# Shaping a minibinder against a bacterial peptide synthetase

Our target comes from a non-ribosomal peptide synthetase of Rathayibacter tritici: MRSSIDSVTTNLDMVAAAFARELSCDEVPVDVSFFDLGGDSMSAMRTMRHLGELVGRRLPTRLLFENQTARELATALRT

Our starting design is an 80-residue minibinder: MTEEDRELIRRIFELDEEDSDVVERFLRRKVREFERLARERPLTPRERRRFERFKRQLEIFLPARKEKRRRRKRNGGRPQ

Here is the predicted structure of the unmutated complex.
Amino acid sequence: MRSSIDSVTTNLDMVAAAFARELSCDEVPVDVSFFDLGGDSMSAMRTMRHLGELVGRRLPTRLLFENQTARELATALRT
Amino acid sequence: MTEEDRELIRRIFELDEEDSDVVERFLRRKVREFERLARERPLTPRERRRFERFKRQLEIFLPARKEKRRRRKRNGGRPQ
Repeated sequence: MRSSIDSVTTNLDMVAAAFARELSCDEVPVDVSFFDLGGDSMSAMRTMRHLGELVGRRLPTRLLFENQTARELATALRT
Repeated sequence: MTEEDRELIRRIFELDEEDSDVVERFLRRKVREFERLARERPLTPRERRRFERFKRQLEIFLPARKEKRRRRKRNGGRPQ
């Protein structure tokens, strides 16, 4: 079940959608920092909680602070 | 205290120390960045709103983190 999610839907699409949802924007440039798009510490925590629910495991909040673009974070989530 | 402030406190109590360090460092850096910018020129309305938001979050984060650490020390274990 998890393999079909990984093989069909990229982590990038999932992360970009999570950023868009949290920041209320229609389209997320995947190489722009979450915080330059209007994010803050609160929205970052909510985003990581939401992503954790989607991937089925608790994600460290620091991942978004260390990997601030959707592309960077999507790559970090593969590990 | 606003509902947003209460939610921030709740989430701070859920963070481990590594996450707490990263968030605190980020907030301090953002506040300092806006302070430096403001010394160079007046902030735009958007910059002012973001600056005030980061300042408020730091003002909430620091005492909540101190309280969380105090409760961990007193209890000798994980926070509730």

The site is mostly helical. The target offers nonpolar side chains at F35, M42, M45 and F65, a loop running through G38, G39 and the acidic D40 into S41, and positive charges at R46, R49 and R62. The binder meets this surface with three helices and a loop.

Every structure and binding outcome you will see is a computer prediction, with nothing measured at the bench. We compare each mutant with the reference, meaning the best design so far, which at first is the starting design.

## The first helix and the target's methionines

The binder bearing E to A at position 7 and L to I at position 15 is predicted to underperform the reference. Its E7 originally rests against target M42, and its L15 against target T61. Alanine hardly reaches M42, and isoleucine only grazes target M45 and T61. Both mutations thin the packing, so either could be responsible.

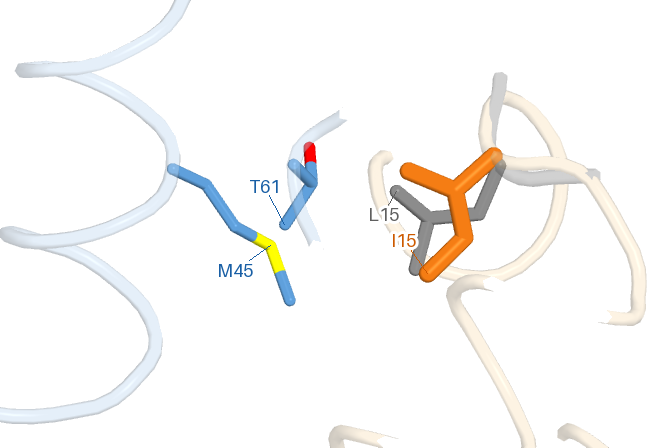
L to I at position 15, with the old side chain in gray, the new one in orange, and target M45 and T61 in blue. Dashes in these pictures mark polar contacts in a single prediction; the text follows the consensus of the predictions, so the two can differ.

With E to R at position 4 and R to L at position 11, the binder's modelled hold on the target tightens. Before, like charges face each other: binder E4 lies near target D40, and binder R11 near target R49. Now R4 forms a salt bridge with D40 and leans on target M42, while L11 lies against target M45 and R46. Binder E7 also gains a salt bridge to that R46. Relief of repulsion is a plausible reason, though we cannot divide the credit. This mutant becomes the reference.

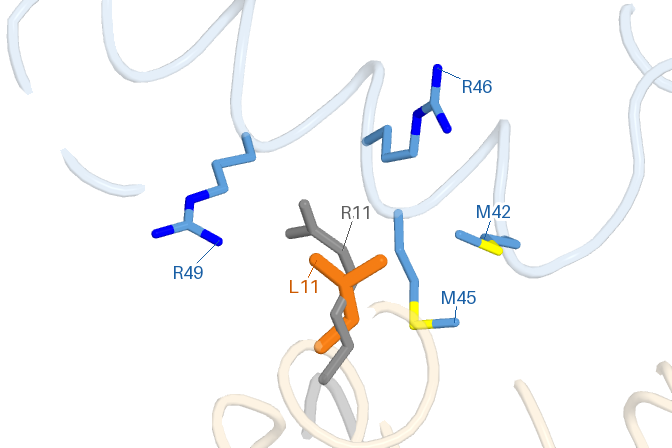
R to L at position 11, among target M42, M45, R46 and R49.

## The second helix and its neighbours

With L to M at position 15 and F to M at position 26, computed binding comes out far weaker than for the reference. Binder L15 normally touches target M45 and T61, and binder F26 meets the rings of target F35 and F65. Flexible methionines may fill these spaces poorly, but the mutant cannot be placed reliably on the target, so we have no new contacts to check.

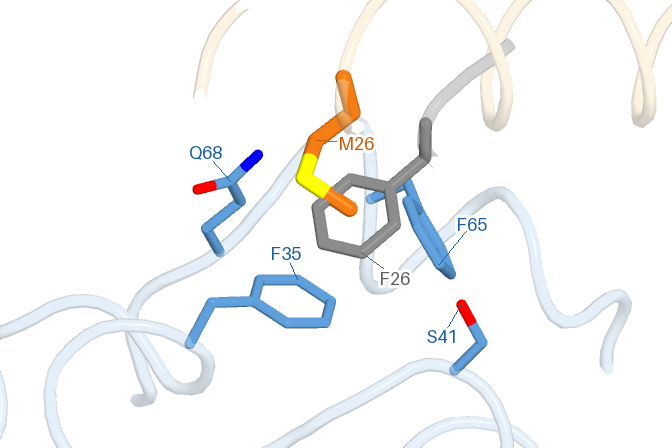
F to M at position 26, with target F35, S41, F65 and Q68.

For D to S at position 19 and R to Y at binder position 46, the prediction flags a possible affinity gain. Serine keeps the aspartate's hydrogen bonds to the backbone of target T61 and R62, although the salt bridges from binder positions 16 and 19 to R62 disappear. Position 46 stays peripheral, brushing target D36 before and G38 after. These contacts do not readily explain the gain. We carry both mutations into the new reference.

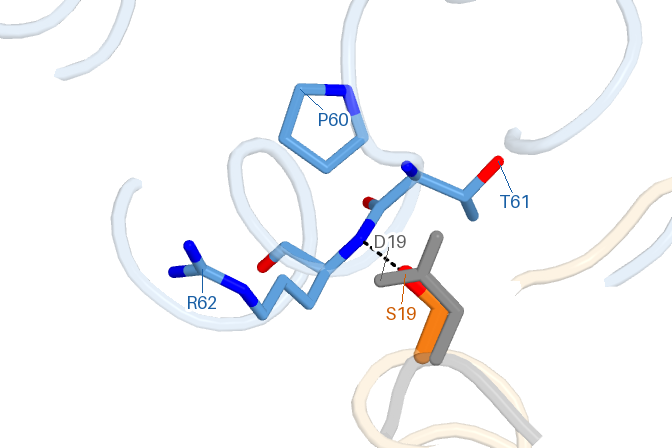
D to S at position 19, beside target P60, T61 and R62.

Against the target, E to M at position 7 with S to Y at position 19 is predicted to make a much worse binder. No trustworthy pose emerges. Methionine cannot keep the salt bridge from binder E7 to target R46, and tyrosine may be too bulky where serine approaches the backbone of target T61 and R62, but those are inferences from the reference.

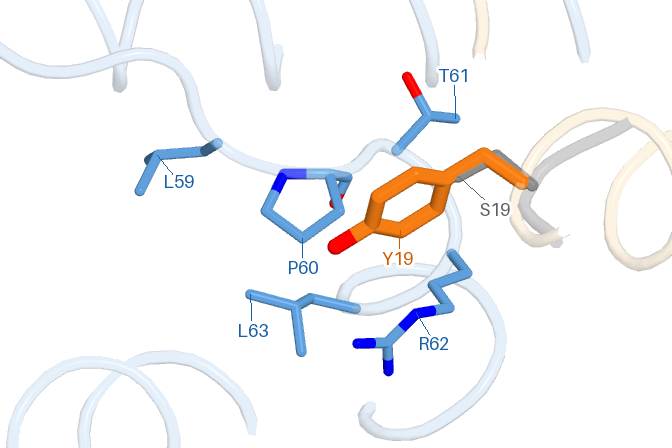
S to Y at position 19, laid onto the earlier design's pose beside target residues L59 through L63.

## Around the target's D40, S41 and aromatic rings

Consider L to F at position 27 and Q to E at position 57. Relative to the reference, predicted affinity is sharply lowered. On the second helix, L27 touches target S41, whereas F27 spreads onto target D40 and F65 too. On the third, E57 gains a hydrogen bond to the S41 side chain but trades glutamine's bond to D40 for a close like charge. Binder F54 also loses contact with D40. Crowding or repulsion might contribute, and this pair cannot tell us which.

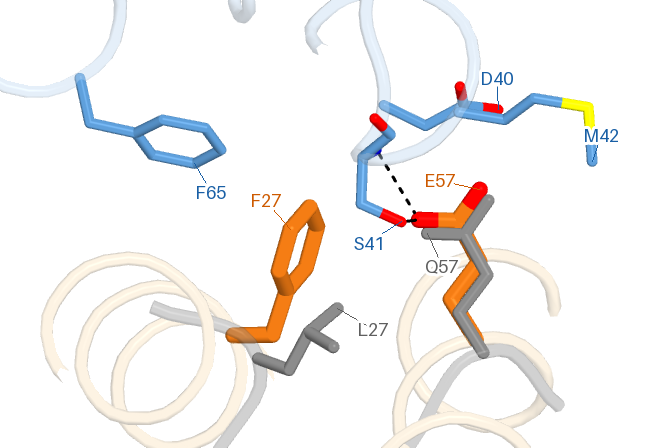
Q to E at position 57 and L to F at position 27, with target D40, S41, M42 and F65.

The binder bearing L to I at position 11 and F to L at position 54 is expected to fall far short of the reference. Isoleucine keeps target M45 but loses M42, and L54 makes no lasting contact where F54 lay against target D40. Binder R50 also lets go of target G38, and binder L27 of target S41. Even conservative swaps, it seems, can disturb the fit well beyond their own positions.

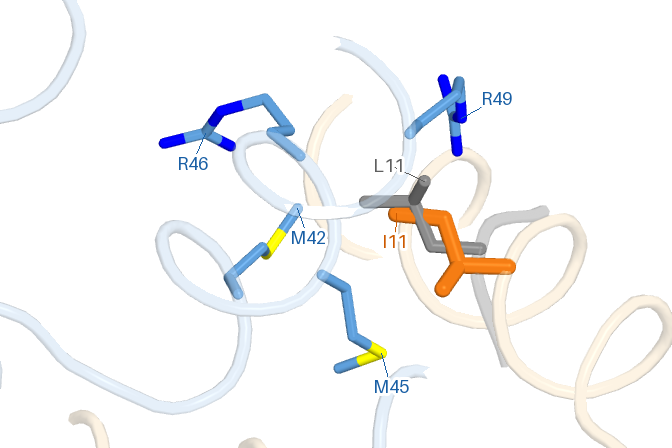
L to I at position 11, with target M42, M45, R46 and R49.

With F to Y at position 26 and L to H at position 27, the predicted hold loosens greatly. Y26 still meets target F35 and F65, and H27 even adds a hydrogen bond to target S41, though binder F54 slips off target D40. Perhaps burying polar groups here costs more than a new hydrogen bond repays.

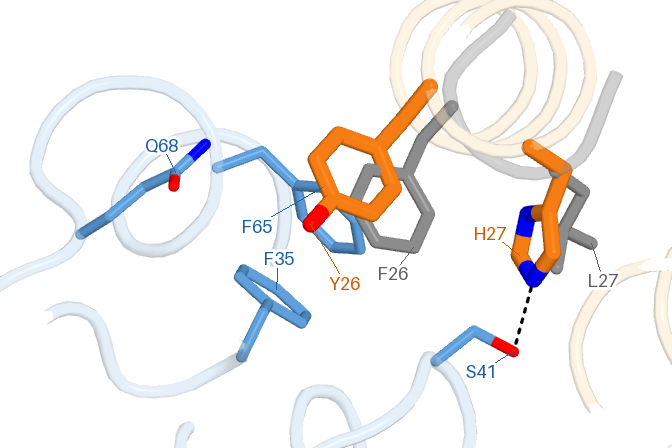
F to Y at position 26 and L to H at position 27, with target F35, S41, F65 and Q68.

With I to V at position 12 and F to H at position 26, modelled binding comes out weaker than for the reference. Valine gives up a marginal contact with target M45. Histidine stays against target F35 and F65, but its smaller, more polar ring probably suits them less well than phenylalanine does. We cannot separate the two effects.

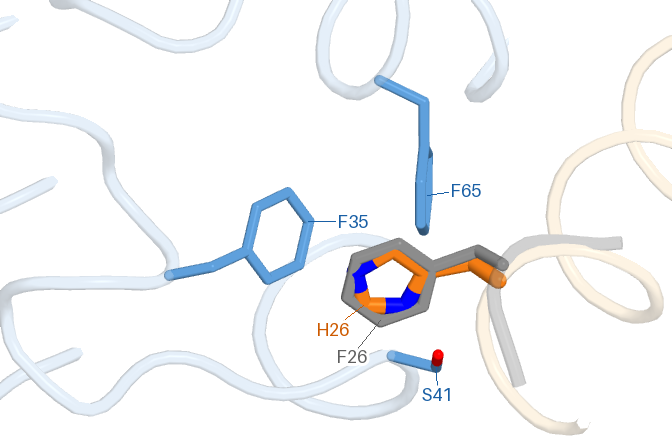
F to H at position 26, with target F35, S41 and F65.

## Along the first helix toward the target's R49

For E to P at position 7 and E to D at position 14, the prediction flags a possible large affinity loss. D14 retains the glutamate's salt bridge to target R49. P7 loses the bridge to target R46 and scarcely reaches target M42, which binder R4 also leaves. Proline lacks the backbone NH that a helix relies on, so it is the likelier culprit.

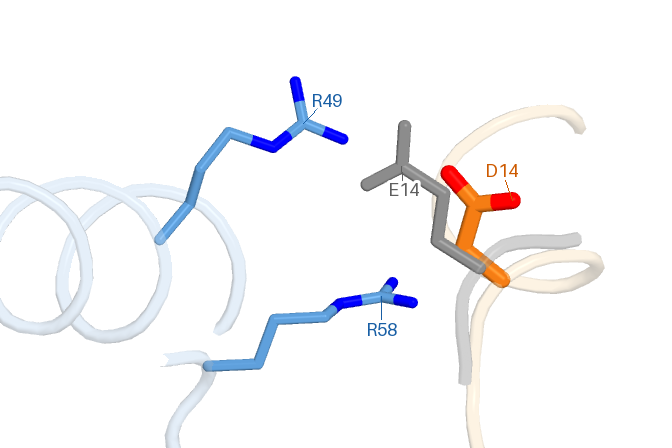
E to D at position 14, near target R49 and R58.

Against the target, L to E at position 11 with L to M at position 27 is predicted to make a worse binder. E11 keeps contact with target M42 and M45 and adds a salt bridge to R49, while M27 touches target S41 as leucine does. Binder R4, however, comes off M42. A charge may be unwelcome among these methionines, even with a partner nearby.

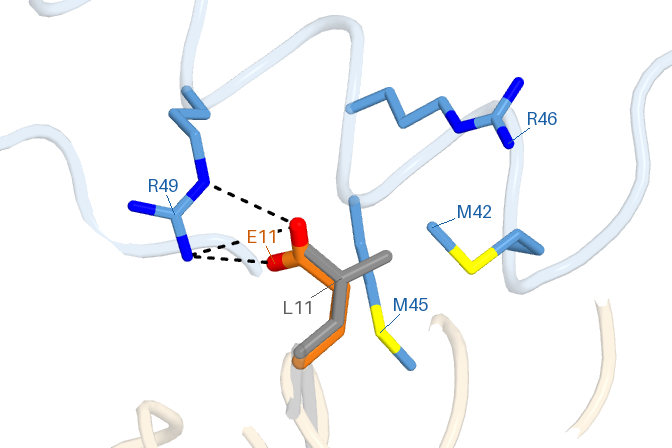
L to E at position 11, with target M42, M45, R46 and R49.

Consider I to F at position 12 and E to D at position 14. Computed affinity drops relative to the reference. F12 makes fuller contact with target M45, and D14 keeps the bridge to target R49 while adding a backbone hydrogen bond with target R58. Yet binder S19 and L27 lose their packing against target R62 and S41, respectively. Gains on the first helix may come at the second's expense.

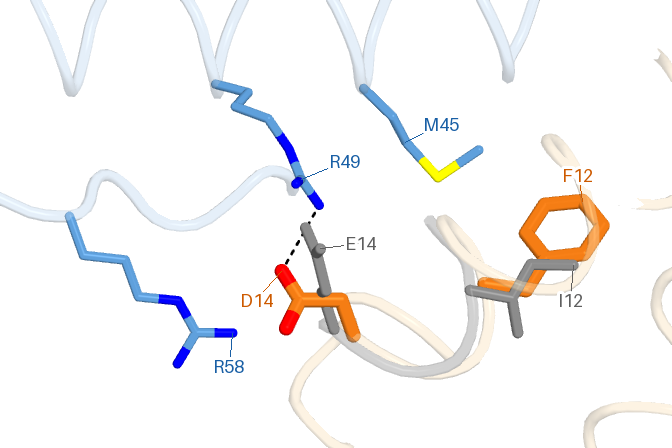
E to D at position 14 and I to F at position 12, with target M45, R49 and R58.

## The target's S41 and M42, and the rim of the site

The binder bearing L to Y at position 8 and Q to E at position 57 is predicted to outperform the reference. Where L8 touches only target M42, Y8 spans S41, M42 and M45 and hydrogen-bonds to S41. Binder E57, despite the nearby charge of target D40, bonds to the S41 side chain and the backbone of both S41 and M42. We have seen E57 fare badly alongside F27, so its companion evidently matters. Both mutations enter the reference.

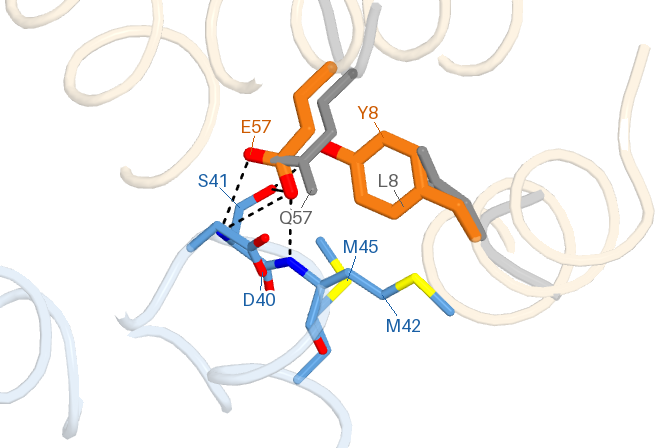
L to Y at position 8 and Q to E at position 57, with target D40, S41, M42 and M45.

With E to L at position 14 and R to M at position 29, the modelled hold is essentially unchanged. L14 gives up the salt bridge to target R49, and M29 loses a glancing contact with target Q68. These interactions appear to contribute little, and we keep the reference.

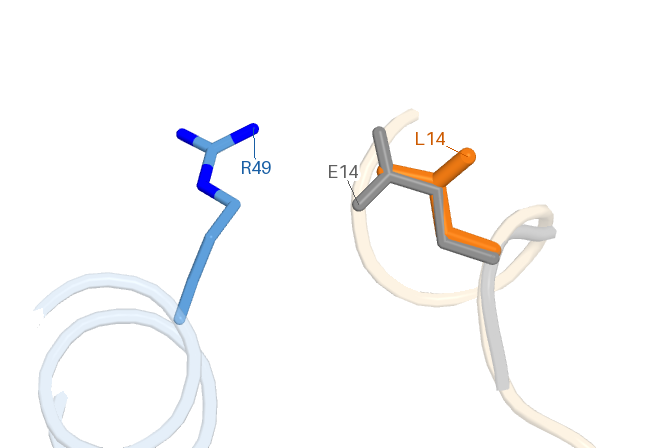
E to L at position 14, beside target R49.

With Y to M at position 8 and D to V at position 16, predicted binding comes out far weaker than for the reference. M8 retains only target M42, losing S41 and M45. Binder R4 and E7 also come away from M42, and R4 loses its bridge to target D40. Since D16 merely brushes target P60, losing the tyrosine is the likelier cause, although V16, which makes no stable contact, could alter the binder's loop.

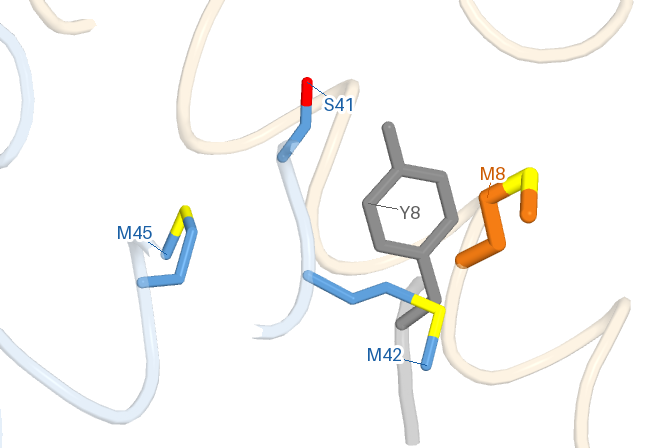
Y to M at position 8, with target S41, M42 and M45.

For R to T at position 53 and E to Q at position 57, the prediction suggests little or no change in affinity. T53 still touches target D40, but the salt bridges to it from binder positions 53 and 4 vanish. Q57 regains a hydrogen bond to D40 and loses the one to the backbone of target M42. The effects may cancel, or each may be small, which would point to Y8 as the source of the earlier gain. The reference stands.

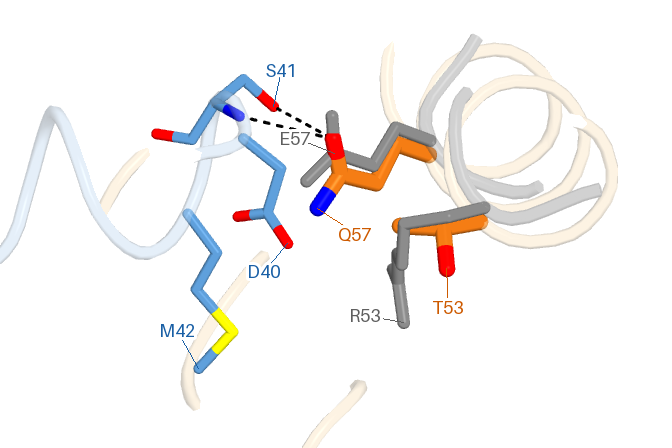
R to T at position 53 and E to Q at position 57, with target D40, S41 and M42.

## The whole interface

Our best design, predicted to bind far better than the start, is this: MTERDREYIRLIFELDEESSDVVERFLRRKVREFERLARERPLTPYERRRFERFKRELEIFLPARKEKRRRRKRNGGRPQ

It carries R4, Y8, L11, S19, Y46 and E57, and its interface is modelled with confidence.

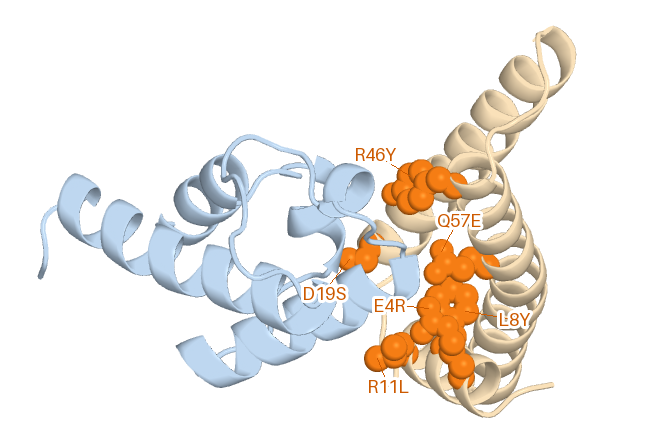
The final complex, with the target in pale blue, the binder in pale orange, and side chains that differ from the start as orange spheres.

So what does this target want? Our mutations come in pairs, so preferences at single positions remain inferences. On the binder's first helix, the predictions favor covering target M42 and M45 with leucine at 11 and with tyrosine at 8, which also bonds to target S41. Complementary charges flank that patch: arginine at 4 for target D40, and glutamate at 7 for target R46.

Farther along, they favor leucine at 15, a small hydrogen-bonding residue at 19 for the backbone of target T61 and R62, and phenylalanine at 26 against target F35 and F65, with leucine beside it at 27. On the third helix, R50 and F54 hold the target's G38 to D40 loop, and either glutamate or glutamine at 57 can bond to target S41.

The predictions disfavor designs with charge or beta-branching at 11, bulk at 19, polar rings at 26 and 27, or proline in the first helix. Nor do they reward salt bridges as such: an added bridge can accompany a loss, and a surrendered one can accompany a gain.